# A nanobody against TusA

The target is tRNA 2-thiouridine(34) synthase TusA from Vibrio breoganii.

Target sequence: MELLNVKTLLCPEPVMMVRKAVRKMKEGEQLKILATDPSTQRDLPAFCMHMDHTLVEQSANDGVFTFIIQKGNC

Starting nanobody, numbered sequentially along the chain: QVQLQESGGGLVQAGGSLRLSCAASGNVDSVLLYGWYRQAPGKERELVASIYSDGGTDYADSVKGRFTISRDNAKNTVYLQMNSLKPEDTAVYYCAAVDDSSGYVNTDNPRDWDYWGQGTQVTVSS

The two are predicted to dock like this:
């Protein structure tokens, strides 16, 4: 499992770090992301939609937002 | 700094169960995730299970449905419940942790884990 910890980072840095990490991944690989900026709850699903990646999971608990993204075959 | 101490290993018959414990001490609030690795003789260490600070868990395919990782935050202890044990589960089991200062982690890479226990032997007889 690839894990990206972007807790404490603010827009636009979480999405930029996710984009950078996904570029290095192979199709079908998953990335788990931990974030604290509320803007990620809109921005990461939008990133997945625009880049044809799959948002496998999105959740929130105690101010930490969790995402699992699967790199798509576009 | 975080210190990890495993316990609960031993000899068990195939089909049996065993629960491993990993007591964490030191700056435990800085831990991003915990995991259990194992190393069989002549093999590389492999990730068995992980538990993240958000409560999420992951398992190796070879143990899914048989092993359960869990955490008791009040005791700062991570557990591995191992059911339906097989001889191929025989290995030294290591508790490991990643510090919250880490940005990018490949959980399948032992070198990305910051803290390690000393290991506990699990032997499954046929």
């Amino acid at each position: 499992m690839e894990l990206l910890n972007v807790k404490t980072l603010l827009c636009p840095e979480p999405v930029m770090m996710v984009r950078k990490a996904v570029r290095k991944m192979k199709e079908g690989e998953q990335l788990k992301i931990l974030a604290t900026d509320p803007s990620t709850q809109r921005d990461l699903p939008a990133f997945c939609m625009h880049m044809d990646h799959t948002l496998v999971e999105q959740s929130a608990n105690d101010g930490v937002f969790t995402f699992i993204i699967q790199k798509g075959n576009c | 700094q975080v210190q990890l101490q495993e316990s609960g290993g031993g000899l068990v018959q195939a089909g049996g169960s065993l629960r491993l414990s990993c007591a964490a001490s030191g700056n435990v609030d800085s831990v991003l995730l915990y995991g259990w690795y194992r190393q069989a003789p002549g093999k590389e260490r492999e990730l068995v299970a992980s538990i993240y600070s958000d409560g999420g868990t992951d398992y190796a395919d070879s143990v899914k449905g048989r092993f359960t990782i869990s955490r008791d935050n009040a005791k700062n202890t991570v557990y591995l419940q191992m059911n339906s044990l097989k001889p191929e589960d025989t290995a030294v089991y290591y508790c490991a942790a990643v510090d919250d200062s880490s940005g990018y982690v490949n959980t399948d890479n032992p070198r990305d884990w910051d803290y390690w226990g000393q290991g506990t032997q699990v032997t499954v007889s046929s």

All structures here are computer models, and the effects on binding are predicted from them, not measured.

## CDR3 and the target's N-terminus

The first round makes the substitution N106H in the nanobody's CDR3, where Asn106 rests against the target's Glu2. Is predicted binding diminished?

Prediction: Yes, diminished. Histidine adds a hydrogen bond to Glu2, but its neighbours lose hold of the target's Met1: Thr107 gives up its backbone pairing and Asp108 its hydrogen bond. The ring may unsettle the loop. The starting design stays.

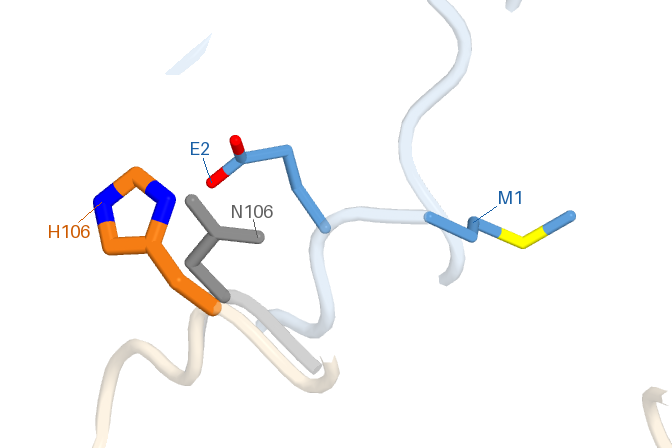
N106H beside the target's Met1 and Glu2, with the old side chain gray, the new one orange and target residues blue. Dashes in these pictures mark polar contacts in a single prediction; a bond that most other predictions lack is treated as absent in the text.

D108I replaces the CDR3 aspartate that hydrogen-bonds to the backbone of the target's Met1. Would dropping it mean missing a better predicted binder?

Prediction: No, it binds about the same and is set aside. Isoleucine finds no steady partner, and Asn106 leaves the target's Glu2, so these contacts seem to contribute little.

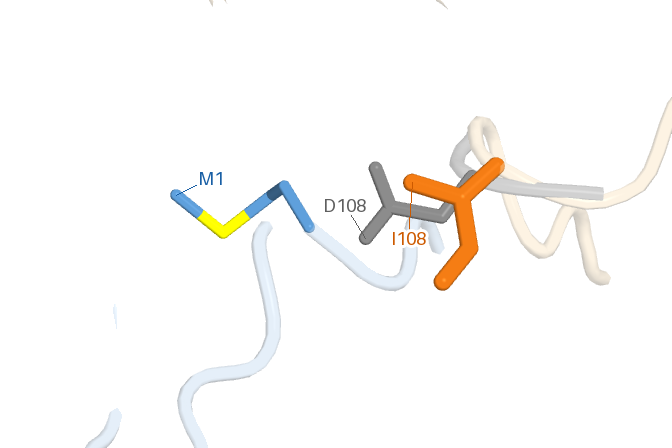
D108I beside the target's Met1.

Tyr104 in CDR3 hydrogen-bonds to the target's Glu2 and lies against both Glu2 and Leu4. What is the expected effect of Y104R?

Prediction: Expected to diminish binding. Arginine forms a salt bridge with Glu2 and touches the target's Ala21, but loses the ring's packing. The nanobody's Asp54 and Asp100 also lose their salt bridges to the target's Lys32 and Lys7, which probably outweighs the new one.

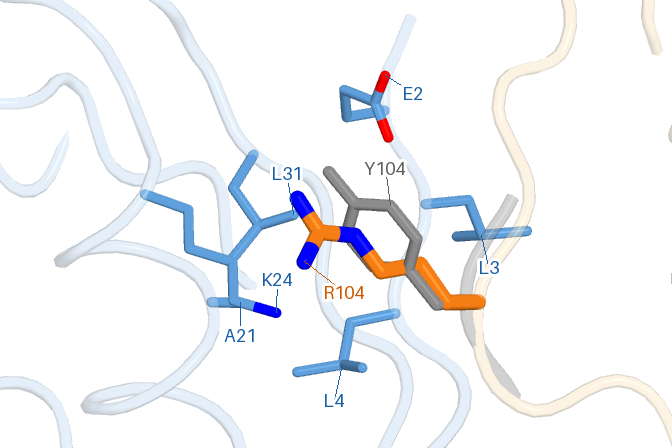
Y104R with the target's Glu2, Leu4, Ala21 and nearby residues.

## Across the three loops

D29R reverses the charge of Asp29, a CDR1 residue with no steady target contact. Does predicted binding suffer?

Prediction: No, it is enhanced, and D29R joins the best design so far. Arginine makes no steady contact either, so contacts do not explain the gain. Longer-range electrostatics or loop shape might.

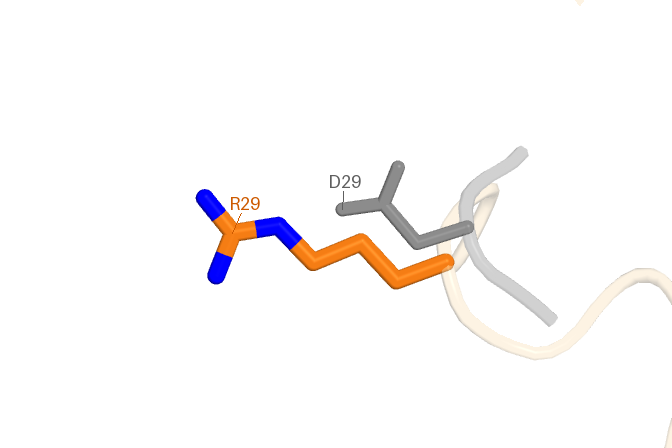
D29R, with no target residue close enough to be drawn.

N106F puts a phenyl ring where Asn106 meets the target's Glu2. Would leaving it out forfeit a predicted gain?

Prediction: No, drop it; binding declines sharply. The model cannot place the nanobody with confidence. As with histidine, a ring may be more than this part of CDR3 accommodates.

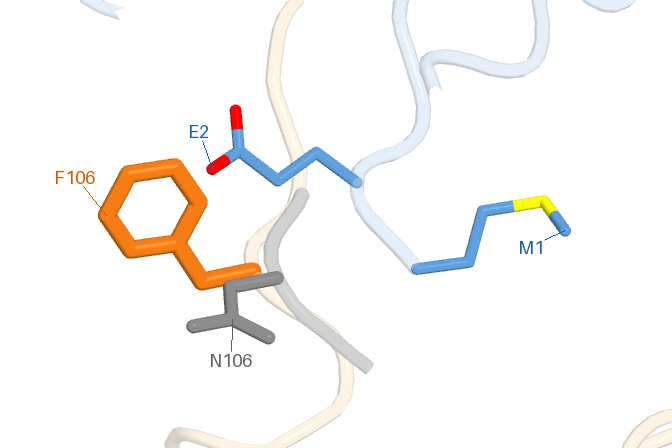
N106F near the target's Met1 and Glu2.

Ser53 in CDR2 only grazes the target's Lys7 and Leu34. What should we expect from S53A?

Prediction: Weaker binding. Alanine still brushes Lys7, and the nanobody's Asp54 and Asp100 even gain hydrogen bonds to the target's Asn61 and Asn5. The contacts give no clear reason; perhaps the serine hydroxyl helps shape CDR2.

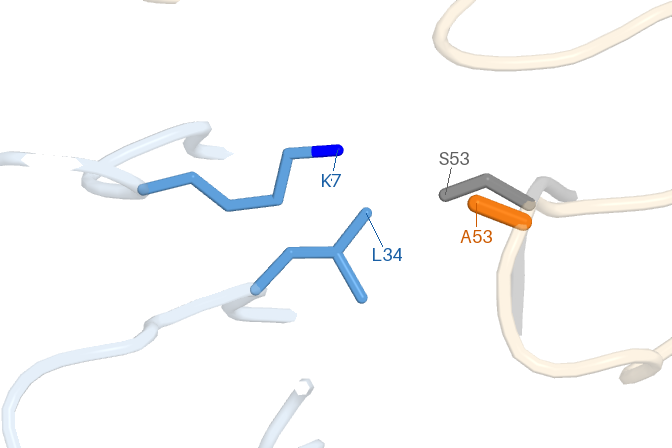
S53A with the target's Lys7 and Leu34.

D108T offers a small polar replacement for the aspartate bonded to the target's Met1. Is modelled binding diminished?

Prediction: No, it is essentially unchanged, and Asp108 stays. Threonine only skims Met1. Two different side chains have now shed this hydrogen bond without evident cost, suggesting it is dispensable.

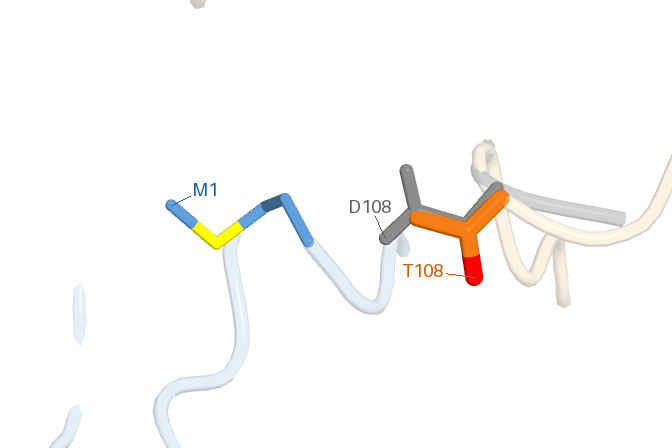
D108T beside the target's Met1.

## CDR2 over Leu3 and Lys32 of the target

The nanobody's Tyr52 lies against the target's Leu3 and Lys32. Would passing over Y52R mean missing a better predicted binder?

Prediction: No, binding falls steeply, and no reliable pose emerges. A flexible, charged side chain is probably a poor substitute for a flat ring between a leucine and a lysine.

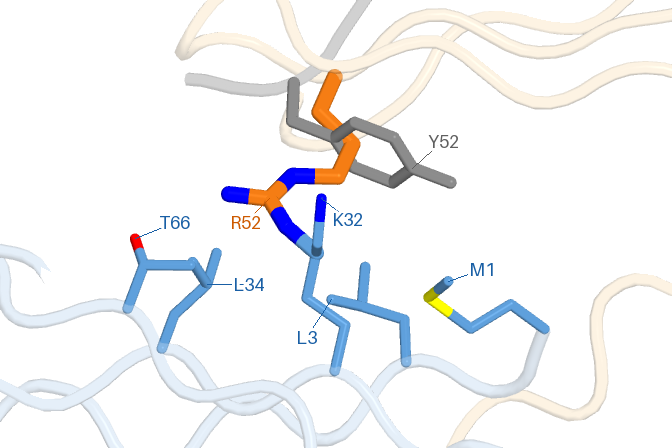
Y52R with the target's Leu3, Lys32 and surrounding residues.

Y52W puts a larger aromatic in that same spot by the target's Leu3 and Lys32. What is the expected effect?

Prediction: Greatly diminished binding, again without a trustworthy pose. Being aromatic is apparently not enough, and the wider ring may not fit.

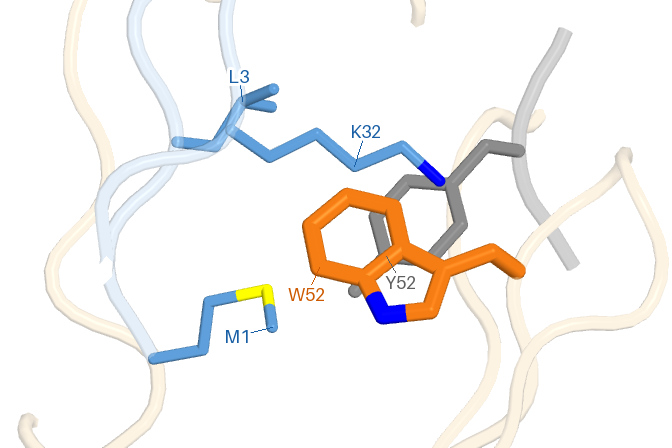
Y52W with the target's Met1, Leu3 and Lys32.

Y52G removes the side chain covering the target's Leu3 and Lys32 altogether. Is predicted binding diminished?

Prediction: Yes, though less than with arginine or tryptophan. Glycine has no lasting target contact. A gap seems easier to bear than a mismatch, and Tyr52 is retained.

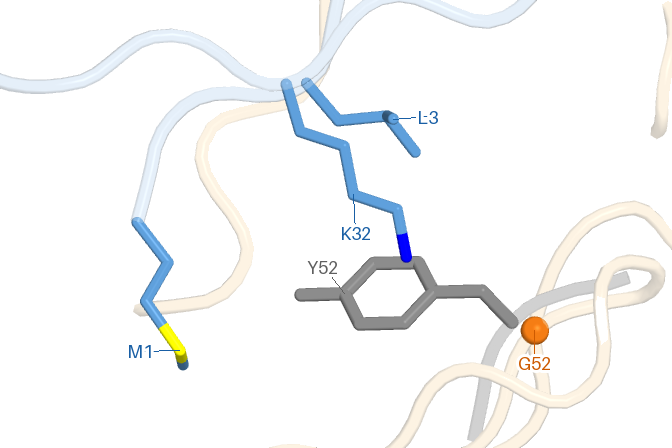
Y52G with the target's Met1, Leu3 and Lys32.

## Along the target's first strand

Y104W enlarges the CDR3 ring that meets the target's Glu2 and Leu4. Would skipping it cost us a predicted improvement?

Prediction: No, binding declines. Tryptophan keeps the hydrogen bond to Glu2 and packs against the target's Leu4, Ala21 and Lys24. Like arginine, however, it no longer packs on Glu2. Tyrosine may be the right size to both bond to and cover that glutamate.

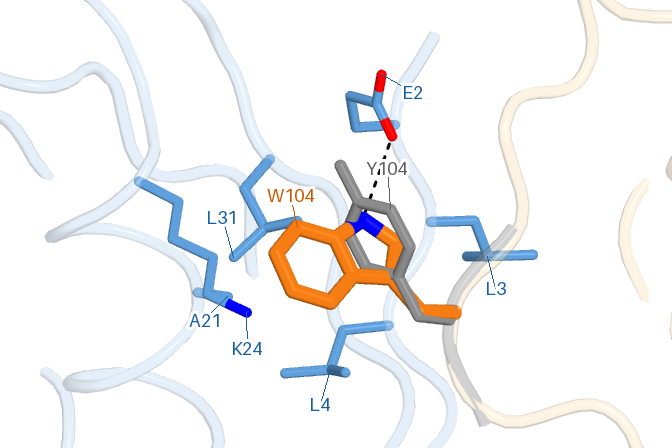
Y104W with the target's Glu2, Leu4, Ala21, Lys24 and their neighbours.

The nanobody's Leu32, in CDR1, nestles against the target's Leu3 and Asn5. What is L32Y expected to do?

Prediction: Diminish binding severely. No dependable pose is found, plausibly because tyrosine is too long for the space beside the strand.

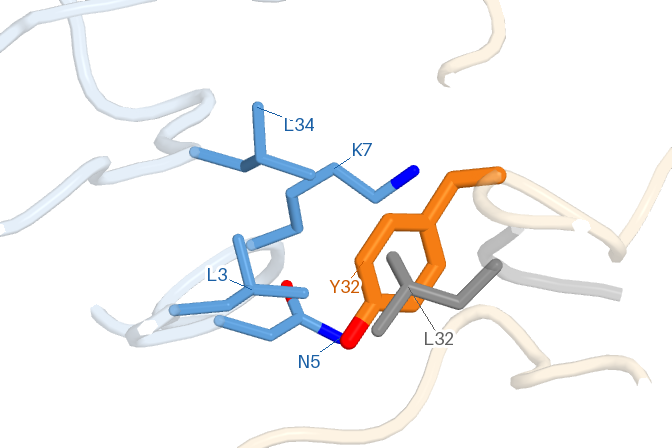
L32Y with the target's Leu3, Asn5, Lys7 and Leu34.

Next door in CDR1, L33V shortens a leucine that hardly reaches the target's Leu3. Does it weaken predicted binding?

Prediction: No, binding is enhanced, and the best design so far now carries D29R and L33V. Valine touches Leu3 just as lightly, but the nanobody's Tyr52 now also packs against the target's Met1. The smaller residue may help indirectly, by letting its surroundings settle.

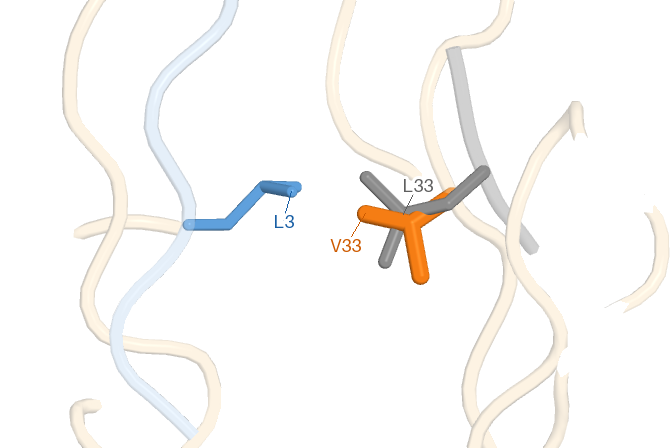
L33V near the target's Leu3.

Gly103 in CDR3 pairs its backbone with that of the target's Asn5. Would discarding G103P mean losing a better predicted binder?

Prediction: No, it binds about the same and is not kept. The pairing survives, presumably through the carbonyl, since proline has no backbone NH. Tyr104 loses a contact it has by now made with the target's Ala21, at no apparent cost.

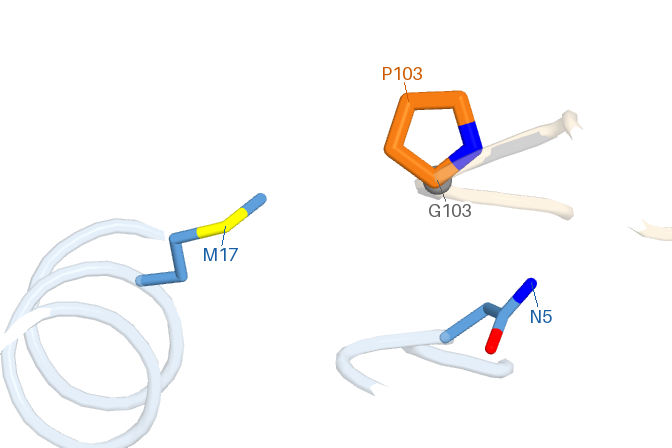
G103P with the target's Asn5 and Met17.

In the best design so far, Asn106 both touches and hydrogen-bonds to the target's Glu2. What is the expected effect of N106V?

Prediction: Diminished binding. Valine scarcely meets Glu2, and the nanobody's Tyr52, Thr107 and Asp108 all lose contacts with the target's Met1. Since valine is small, bulk alone cannot explain this position. Asparagine may support the loop shape that holds Met1.

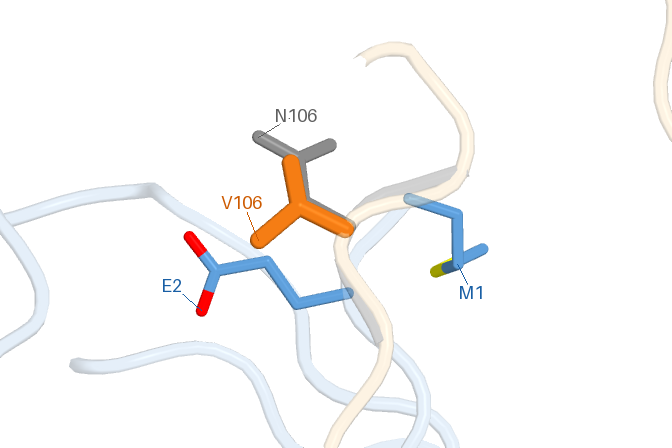
N106V with the target's Met1 and Glu2.

## CDR2 and CDR3 against the target's strands and loops

S53G strips the side chain from the CDR2 serine that brushes the target's Lys7 and Leu34. Is predicted binding diminished?

Prediction: Yes. Glycine makes no steady contact, and the interface shifts. The nanobody's Leu32 gains the target's Leu34, while Asp54 leaves it and nears the like-charged Glu57 of the target. Tyr52 and Tyr104 lose the target's Met1 and Ala21, respectively. Together with S53A, this suggests that serine helps position CDR2.

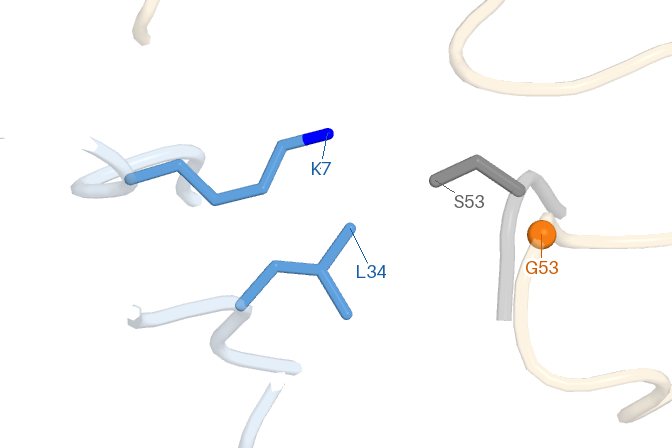
S53G with the target's Lys7 and Leu34.

Asp54 in CDR2 forms a salt bridge with the target's Lys32, hydrogen-bonds to Thr66 and leans on Leu34. Would omitting D54E sacrifice a predicted gain?

Prediction: No, binding declines. Glutamate loses all of those contacts, instead touching the target's Val64 and making a backbone hydrogen bond to Asn61. Tyr52 also slips off the target's Met1. The charge is unchanged, so the extra length probably overshoots the site.

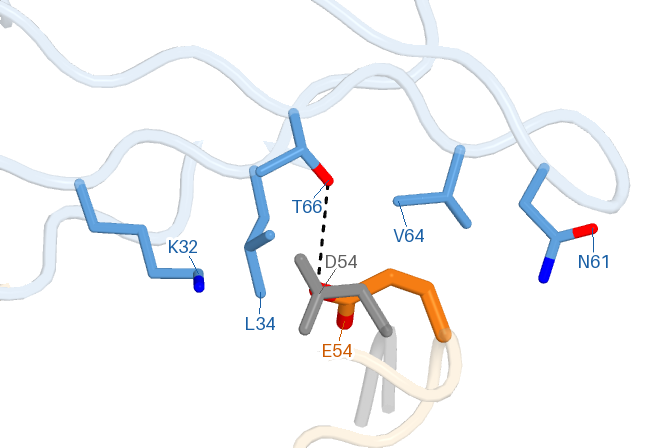
D54E with the target's Lys32, Leu34, Asn61, Val64 and Thr66.

Thr107 in CDR3 grips the backbone of the target's Met1 through both its own backbone and its side chain. What should we expect of T107W?

Prediction: Much weaker binding, with no convincing pose. Tryptophan removes the hydroxyl and probably crowds the backbone pairing.

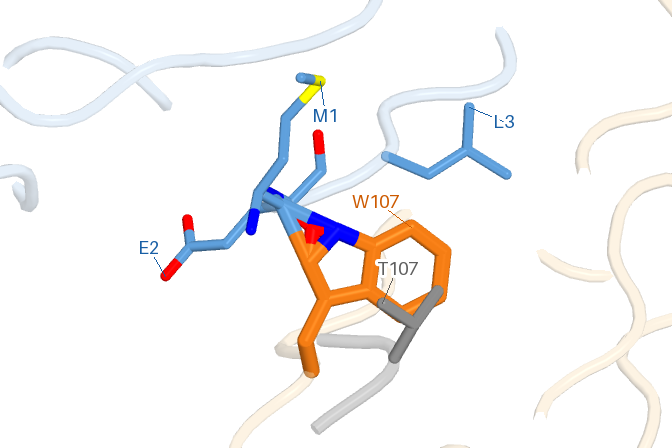
T107W with the target's Met1, Glu2 and Leu3.

Ser102 in CDR3 makes a backbone hydrogen bond to the target's Asn5. Is predicted binding diminished in the S102V variant?

Prediction: No, it is enhanced, and S102V is kept. Valine packs against the target's Leu9 and the helix residue Met17. The nanobody's Ser101 takes up a backbone bond to Asn5, and Asp100 trades its backbone bond for a side-chain one, although Tyr104 leaves the target's Leu4. Covering a hydrophobic patch while Asn5 stays bonded is the likely benefit.

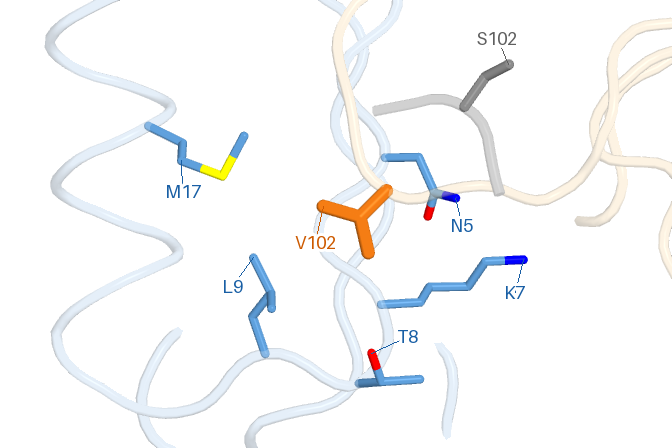
S102V, with the old binder laid onto the new pose, beside the target's Asn5, Lys7, Thr8, Leu9 and Met17.

## What this target wants

The best design overall carries D29R, L33V and S102V. It has a confidently modelled interface and is predicted to bind far better than the start.

Final sequence: QVQLQESGGGLVQAGGSLRLSCAASGNVRSVLVYGWYRQAPGKERELVASIYSDGGTDYADSVKGRFTISRDNAKNTVYLQMNSLKPEDTAVYYCAAVDDSVGYVNTDNPRDWDYWGQGTQVTVSS

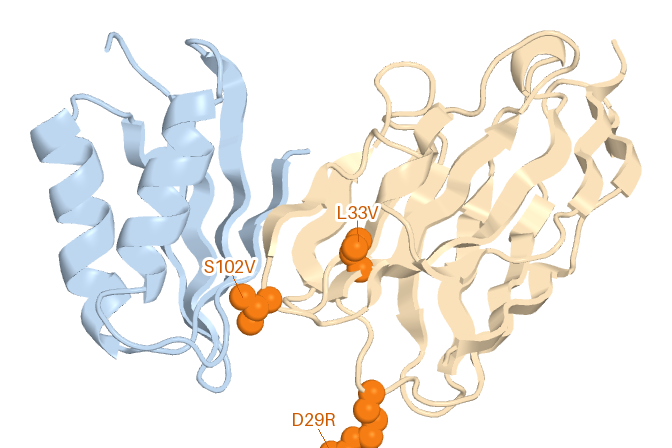
The final complex, with the target pale blue, the nanobody pale orange and side chains that differ from the start as orange spheres.

The predictions favor a CDR3 running along the target's N-terminal strand, with the backbones of Gly103, Val105 and Thr107 paired to the target's Asn5, Leu3 and Met1. In that loop they favor valine at 102 for the target's Leu9 and Met17, tyrosine at 104 for its Glu2, asparagine at 106 and threonine at 107. Asp100, never varied, supplies a salt bridge to the target's Lys7.

From the other loops, they favor Leu32 and Tyr52 fitted around the target's Leu3, serine at 53, and a short acid at 54 for the target's Lys32 and Thr66. Arg29 and Val33 appear to help indirectly.

Nanobody position 108 tolerates both replacements tried, and 103 accepts proline. The predictions argue most strongly against bulkier side chains at 32, 52, 106 and 107, and also against trimming Tyr52 or Ser53, lengthening Asp54, or swapping Tyr104 for arginine or tryptophan.